# Supplementary note: sequence changes in a nanobody against a DUF2007 domain-containing protein

The target is a DUF2007 domain-containing protein from an Acidobacteriota bacterium.

Target sequence: MQHDTLVPVFTAGDLSANAEAEVLKALLESAGIPAIIRHTPPTFQRPGGVSLLVLSGDQSDAEELIRDAREEAIEAD

Starting nanobody, the first parent sequence: QVQLVETGGGLVQAGGSLRLSCAASGNISRYLYTGWFRQAPGKQRELVAAIFVRGNIVYADSVKGRFTISRDNTKGSVYLQMNSLKPEDTAVYYCAAVWIYRDGSSTDYWGRGTQVTVSS

Modelled complex:
Amino acid sequence: MQHDTLVPVFTAGDLSANAEAEVLKALLESAGIPAIIRHTPPTFQRPGGVSLLVLSGDQSDAEELIRDAREEAIEAD
Amino acid sequence: QVQLVETGGGLVQAGGSLRLSCAASGNISRYLYTGWFRQAPGKQRELVAAIFVRGNIVYADSVKGRFTISRDNTKGSVYLQMNSLKPEDTAVYYCAAVWIYRDGSSTDYWGRGTQVTVSS
Repeated sequence: MQHDTLVPVFTAGDLSANAEAEVLKALLESAGIPAIIRHTPPTFQRPGGVSLLVLSGDQSDAEELIRDAREEAIEAD
Repeated sequence: QVQLVETGGGLVQAGGSLRLSCAASGNISRYLYTGWFRQAPGKQRELVAAIFVRGNIVYADSVKGRFTISRDNTKGSVYLQMNSLKPEDTAVYYCAAVWIYRDGSSTDYWGRGTQVTVSS
């Protein structure tokens, strides 16, 4: 119970990354990992942001899935 | 510079089908994903379906079983077959792609959109 907190597995410092967050959320959920998107509203001093959160017990699996997807795209060059 | 162009939108009656196409002017085999988003009037843009560079496919729950995304790797084109259309599917549909650079940063590209209208 005290190990079931929400932790970020993807963050971006502007709201234009919301589409990527939605794709990654769907990727995690297709693998059985529940995920939610949290938006941080912009202020005069800072741009807003987007976070993709999972339960802490799923963190390692979620990060691995995201990493594998990203590494394949990077190495395709 | 990548340009994405959607075609195939139109007016269709509920229960009907449409097929959307997205043509890319560059090499899309290096994108993290290519996919479809939609935006209905007064709503935020939402994911419909995406296909990753490795072939993994994801769908929004609202379209599972009705929509099918596919990719022609030779042409670099991505398609969305939409069956059993409902009025709730009425929206502008956008093709999008995400390019990943070696430093881990990304750039996204968006098409101009194609209107899909489903009448009851």

Structures and outcomes alike are a structure prediction model's opinion of the interface, not laboratory measurements. Residues are numbered sequentially along each chain.

## Arginines of CDR1 and CDR2

The first mutant carries R to K at position 54, in CDR2. It scores level with the parent sequence, which is kept. In the parent, R54 packs against the target's E72 and forms a salt bridge with it. K54 still packs there, but the salt bridge is no longer seen. Both side chains are positively charged, which probably suits an acidic neighbor either way.

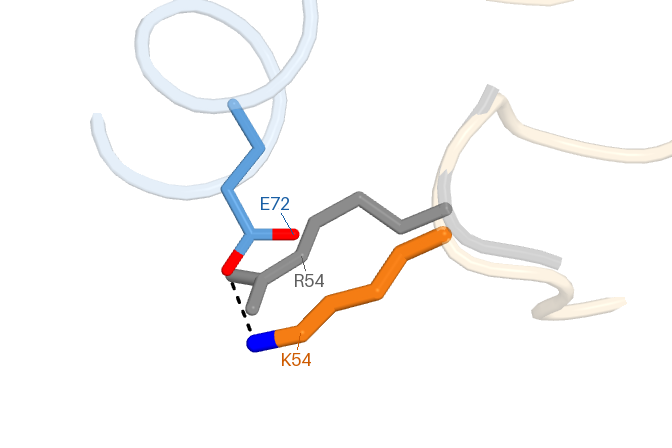
Change R54K beside target residue E72, with the old side chain in gray, the new one in orange and the target in blue. Dashes in these pictures mark polar contacts in a single prediction; only those that persist from model to model count as bonds in the text.

The next mutant has R to G at position 30, in CDR1. No real difference from the parent is computed, and the parent stays in place. R30 packs on the target's D77 and pairs with it in a salt bridge. Glycine has no side chain to do either, but its backbone now hydrogen-bonds to the backbone of the target's I74. That new bond may offset the lost charge pair.

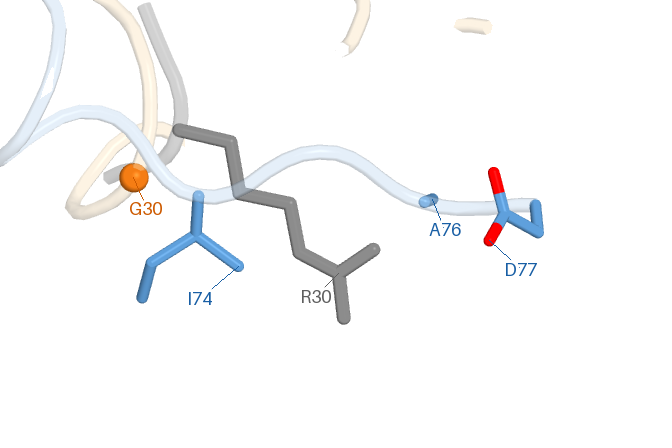
Change R30G, shown with target residues I74, A76 and D77.

## CDR1 position 32 and the CDR3 loop

Here L becomes Y at position 32, in CDR1. This mutant scores far above the parent and becomes the new parent sequence. L32 packs on the target's A69 and R70; Y32 keeps both and adds E20 and A73. Two contacts made by other binder residues disappear: F37 packing on V23, and the S106 hydrogen bond to E20. The broad aromatic ring of tyrosine likely covers more of this mixed surface than leucine can.

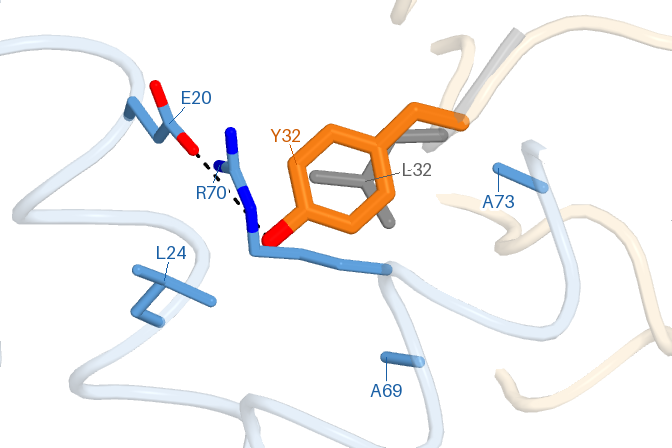
Change L32Y, with target residues E20, L24, A69, R70 and A73 drawn.

Position 100, in CDR3, changes from I to L. The mutant is computed to be favorable, by a clear margin, and replaces the parent. I100 packs on the target's R70 and I74, while L100 touches both and also A73. The two side chains are equally greasy and similar in size, so the gain probably comes from leucine's different branching.

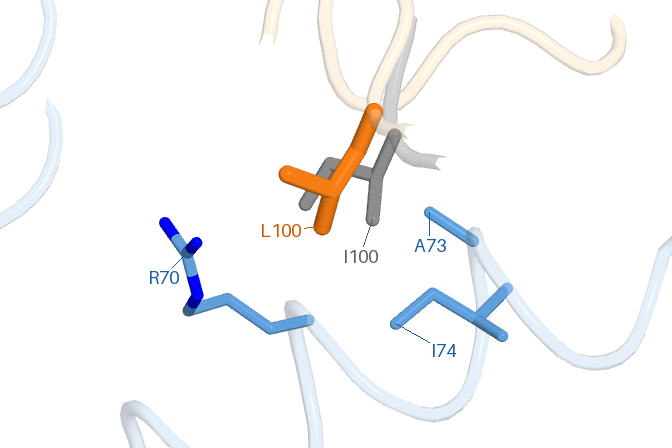
Change I100L, with target residues R70, A73 and I74 drawn.

## CDR1 position 31 and CDR2 position 58

The mutant with Y to F at position 31 scores about the same as the parent, which is retained. Neither Y31 nor F31, in CDR1, has a steady contact with the target. Removing the tyrosine's hydroxyl group therefore costs nothing visible at the interface.

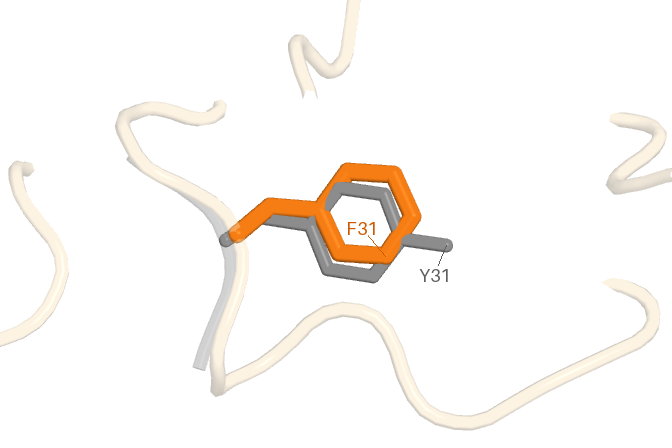
Change Y31F, where no target residue lies close enough to be drawn.

In CDR2, V gives way to D at position 58. This is computed to be very unfavorable, and the parent is kept. V58 packs on the target's A26 and L27, two nonpolar residues. For the mutant, the model cannot settle on a reliable placement, so there are no new contacts to interpret. A negative charge facing a greasy patch is a plausible cause.

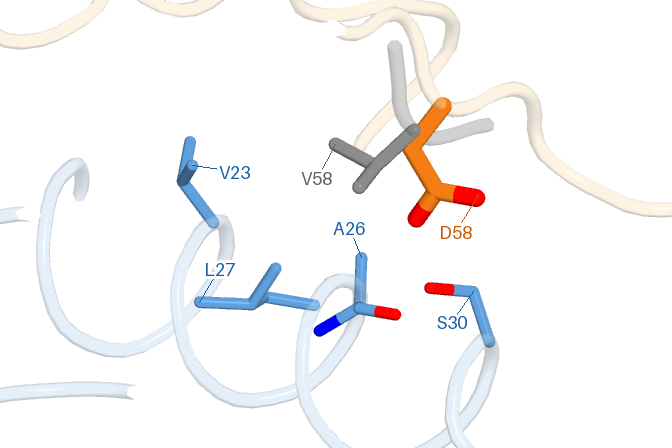
Change V58D, with target residues V23, A26, L27 and S30 drawn.

## CDR3 together with CDR1 and CDR2

Four changes come together in this mutant: R to S at position 30, L to V at 100, Y to W at 101 and R to Y at 102. It scores far below the parent, which stays. V100 loses the packing of L100 on the target's A73 but keeps R70 and I74. Y102 packs on I74 as R102 does, and positions 30 and 101 have only marginal contacts before and after. F37 and W99 even gain packing, on the target's V23 and D77. The contacts do not account for so large a drop, and no single change can be blamed.

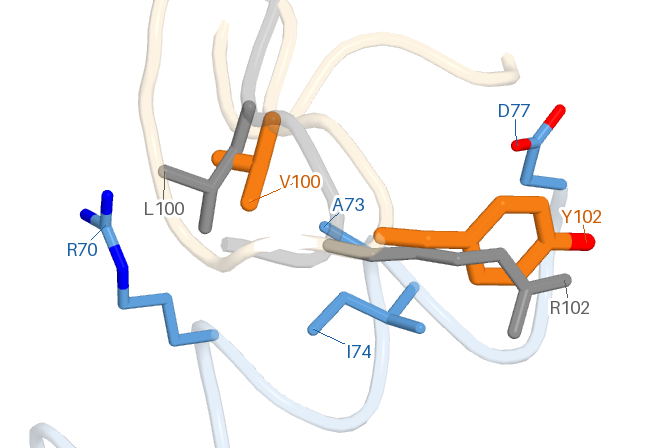
Changes L100V and R102Y, with target residues R70, A73, I74 and D77 drawn.

The next mutant combines R to Y at position 30, Y to F at 59, L to G at 100 and R to L at 102. It, too, is computed to be strongly unfavorable and is not carried forward. G100 only grazes the target's R70 and A73, where L100 packs on R70, A73 and I74. L102 loses the packing of R102 on I74, and F59 loses a slight touch on A26. Y30, like R30, has only marginal contact. New hydrogen bonds appear from Y32 and the S105 backbone to R70, and from S106 to E20. The loss of greasy surface at position 100 may outweigh them, though the changes are not separated.

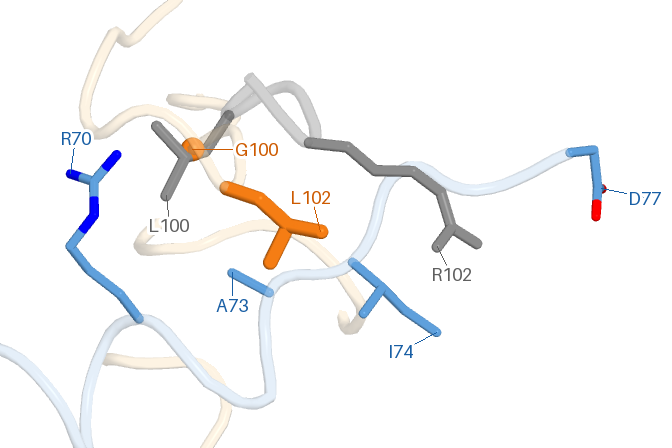
Changes L100G and R102L, with target residues R70, A73, I74 and D77 drawn.

Another mutant pairs V to W at position 53 with L to K at 100, Y to T at 101 and D to A at 108. Its score matches the parent's, and the parent is kept. K100 gains many contacts: it packs on the target's R70, A73, I74 and E75, and hydrogen-bonds to the backbone of R70 and A73, while its own backbone bonds to that of A76. R30 also gains contacts, with E72 and I74. Against this, Y32 no longer packs on E20, A69 or A73, and W53 keeps E72 but loses A73. T101 and A108 matter little by contact. Gains and losses appear to cancel.

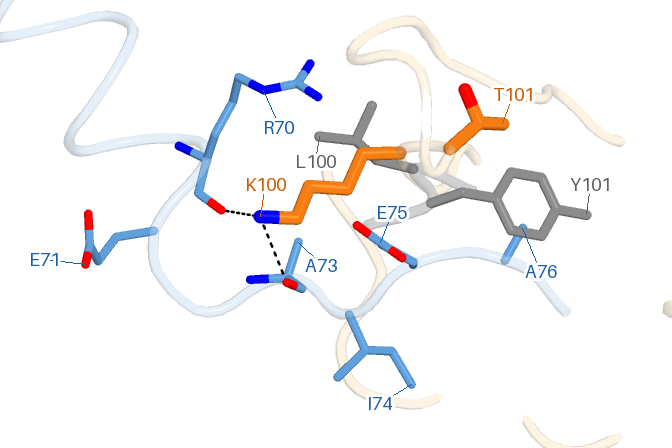
Changes L100K and Y101T, with target residues R70, E71, A73, I74, E75 and A76 drawn.

In this mutant, F becomes Y at position 52, V becomes I at 58, L becomes I at 100 and R becomes K at 102. It scores far below the parent, which remains. In the parent, F52 packs on the target's V23, L27 and A69; V58 on A26 and L27; L100 on R70, A73 and I74; and R102 on I74. The mutant has no trustworthy modelled position, so none of these contacts can be followed. All four replacements are conservative, and the contacts give no reason for the size of the loss.

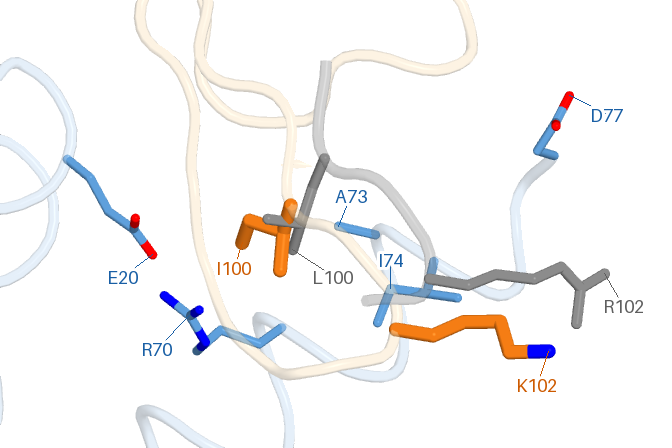
Changes L100I and R102K, with target residues E20, R70, A73, I74 and D77 drawn.

## CDR1 positions 32 and 33 with their CDR2 neighbors

Y to R at position 32 is joined by Y to N at 59, G to N at 104 and D to L at 108. The mutant is computed to be far less favorable than the parent, which is kept. Y32 hydrogen-bonds to the target's E20 and packs on E20, A69, R70 and A73; R32 packs only on R70 and E72. The binder shifts on the target, and contacts from L47 to E22 and from V53 and R54 to E72 are lost, while Y33 gains some. N104 keeps the backbone hydrogen bond to R70. Placing arginine against the target's own R70 probably hurts, but the other changes may contribute.

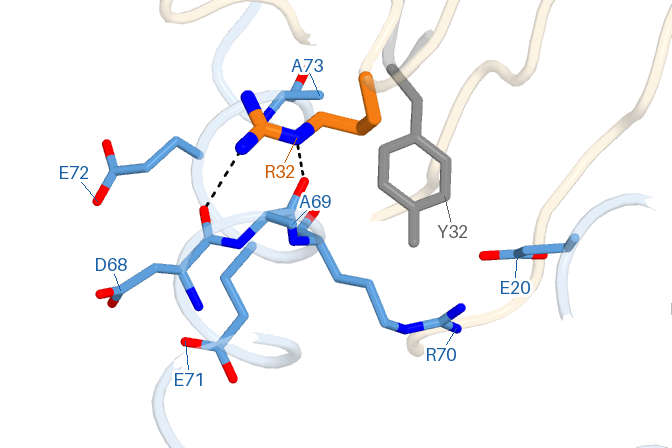
Change Y32R, with target residues E20, D68, A69, R70, E71, E72 and A73 drawn.

A single change follows, Y to L at position 32. The mutant falls far below the parent, and Y32 stays. Its hydrogen bond to the target's E20 and its packing on E20, A69, R70 and A73 have no counterpart to compare, because the model gives no dependable placement for L32. Leucine is greasy but cannot hydrogen-bond through its side chain, which likely leaves E20 poorly served.

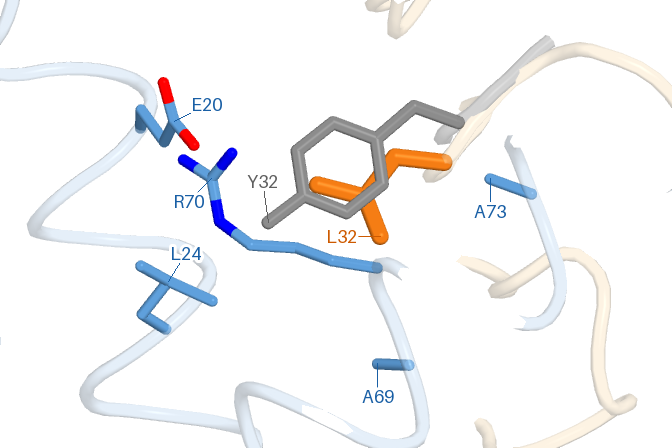
Change Y32L, with target residues E20, L24, A69, R70 and A73 drawn.

The following mutant has Y to A at position 33, F to T at 52, V to I at 53 and R to H at 54. It is computed to be highly unfavorable, so the parent stands. A33 keeps packing on the target's V23 but loses E20; T52 keeps L27 but loses V23 and A69; I53 keeps A73 but loses E72. H54 does well locally, with hydrogen bonds to E72 and the D68 backbone. The binder nevertheless shifts, and the Y32 bond to E20 and L47 bond to E22 vanish. Trimming two aromatic side chains probably weakens the packing, though the four effects cannot be separated.

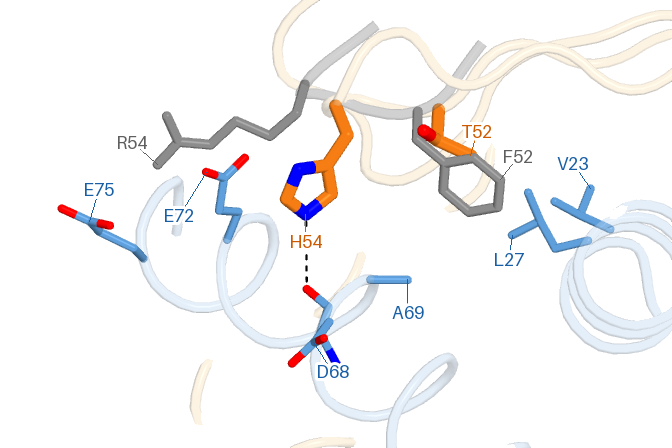
Changes F52T and R54H, with target residues V23, L27, D68, A69, E72 and E75 drawn.

I to T at position 57, in CDR2, gives a mutant on a par with the parent, which is retained. Neither side chain has a steady contact with the target. The one difference is elsewhere, where R30 now packs on the target's D77. A position this detached from the target would be expected to tolerate the swap.

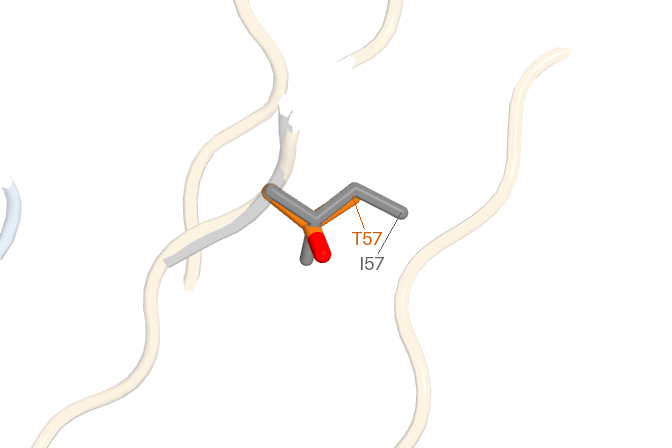
Change I57T, where no target residue lies close enough to be drawn.

With Y to D at position 33, the mutant scores clearly below the parent and is set aside. Y33 packs on the target's E20 and V23. D33 instead forms a salt bridge with R70, but the binder shifts and Y32 loses its hydrogen bond to E20 and its packing on E20 and A69. One new charge pair probably does not repay the lost aromatic packing.

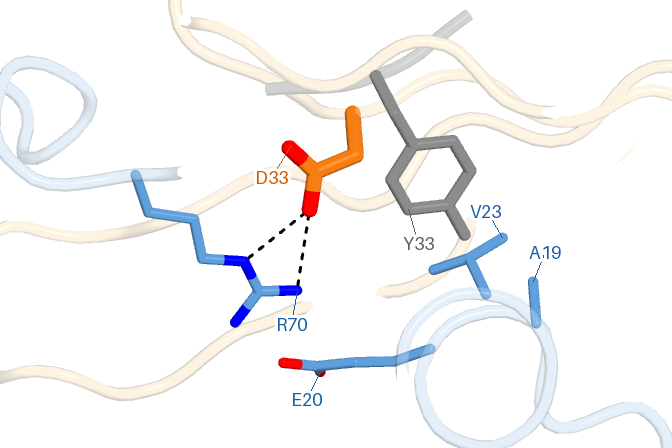
Change Y33D, with target residues A19, E20, V23 and R70 drawn.

## CDR3 base and positions away from the target

This mutant brings I to P at position 28, I to T at 57, V to Q at 98 and D to I at 108. It is computed to be clearly favorable and becomes the parent sequence. V98 has no steady target contact, whereas Q98 hydrogen-bonds to the target's E20 and packs on it. I108 only brushes S16 and A19, and positions 28 and 57 remain out of contact. R30 regains its salt bridge with D77, while L100 loses its packing on A73 and I74. Glutamine's polar side chain suits E20 and may help, but the gain belongs to the group.

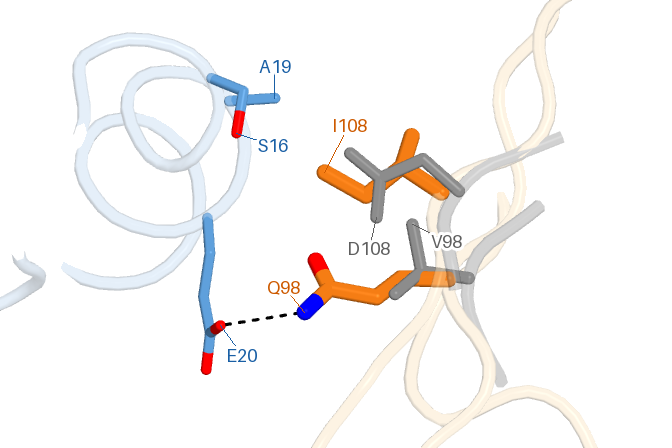
Changes V98Q and D108I, with target residues S16, A19 and E20 drawn.

T to N at position 107, in CDR3, leaves the score essentially unchanged, and the parent is kept. Neither side chain reaches the target steadily. One small polar residue replaces another, away from the contact surface.

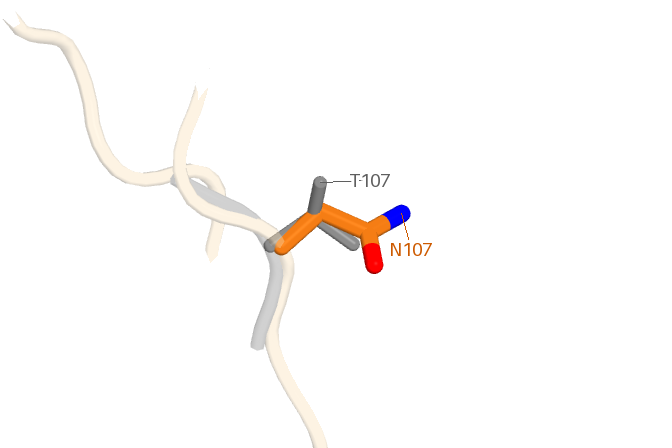
Change T107N, where no target residue lies close enough to be drawn.

## CDR1 position 32 and the CDR2 to CDR3 surface

Y to K at position 32 produces a mutant far below the parent, which stays as it is. K32 forms a salt bridge with the target's E20 and packs on A69 and A73, but it sits near R70, which has the same charge. A50 also loses its packing on V23, though F37 and L100 gain contacts. Repulsion from R70 and the missing aromatic ring likely outweigh the new charge pair.

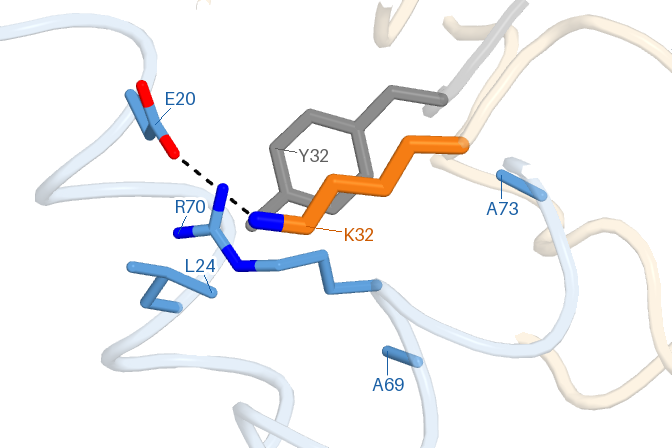
Change Y32K, with target residues E20, L24, A69, R70 and A73 drawn.

A further mutant combines A to R at position 50, R to G at 54, Y to R at 101 and S to K at 106. It is computed to be far worse than the parent and is not adopted. A50 packs on the target's V23, and R54 packs on E72 and forms a salt bridge with it; Y101 barely meets I74, and S106 has no steady contact. The mutant's predicted placement is too uncertain to read. A large charged residue at 50 and a lost one at 54 are both plausible problems, but neither is isolated.

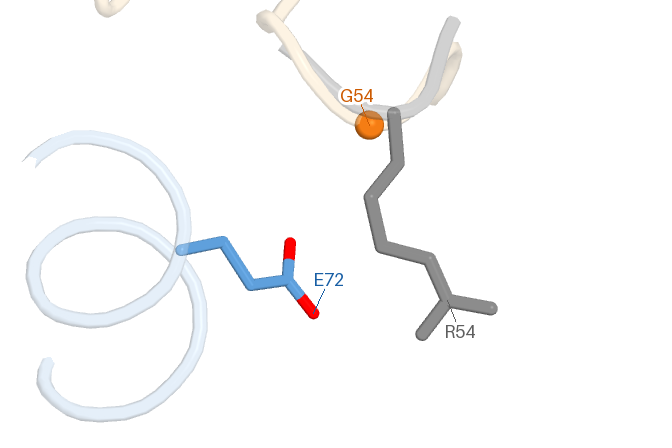
Change R54G near target residue E72, with the mutant laid onto the parent's pose.

## The best sequence

The last parent sequence is the best overall, and is computed to be far more favorable than the starting nanobody. It carries L32Y, I100L, I28P, I57T, V98Q and D108I.

Final sequence: QVQLVETGGGLVQAGGSLRLSCAASGNPSRYYYTGWFRQAPGKQRELVAAIFVRGNTVYADSVKGRFTISRDNTKGSVYLQMNSLKPEDTAVYYCAAQWLYRDGSSTIYWGRGTQVTVSS

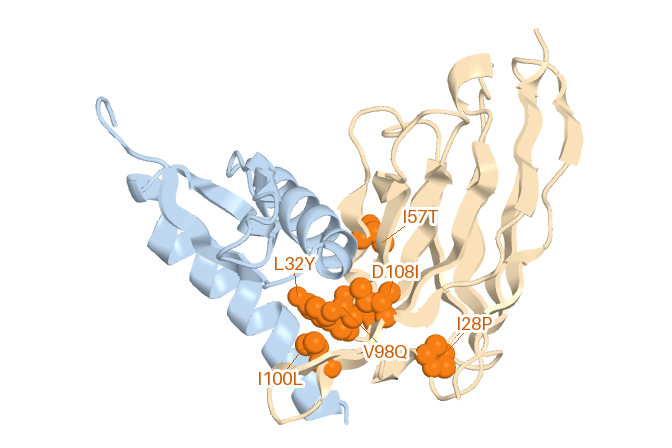
The whole final complex, with the target in pale blue, the binder in pale orange and the side chains that differ from the start as orange spheres.

## What this target wants from a binder

The predictions favor a side chain at position 32 that is both aromatic and able to hydrogen-bond. Tyrosine there meets the target's E20, A69, R70 and A73. Leucine and lysine each fail alone, and arginine fails within a group.

Around the target's V23, A26 and L27, the binder needs nonpolar packing from A50, F52 and V58, with Y33 alongside. Aspartate is unfavorable alone at both 58 and 33. The other replacements at these four positions appear only in poor-scoring groups, so their own effects stay open.

At position 100, leucine is favored over isoleucine beside R70. Valine and glycine occur only in poor groups, while lysine occurs in one that breaks even. At 54, a positive charge suits E72, and lysine does as well as arginine. At 98, glutamine offers E20 a polar partner, but its benefit is not separated from the changes made with it.

The salt bridge from R30 to D77 looks dispensable, since glycine scores the same. Positions 31, 57 and 107 lie off the interface and tolerate the single changes tried. What the predictions advise against most clearly is an acidic residue facing the nonpolar patch, or the loss of tyrosine at 32.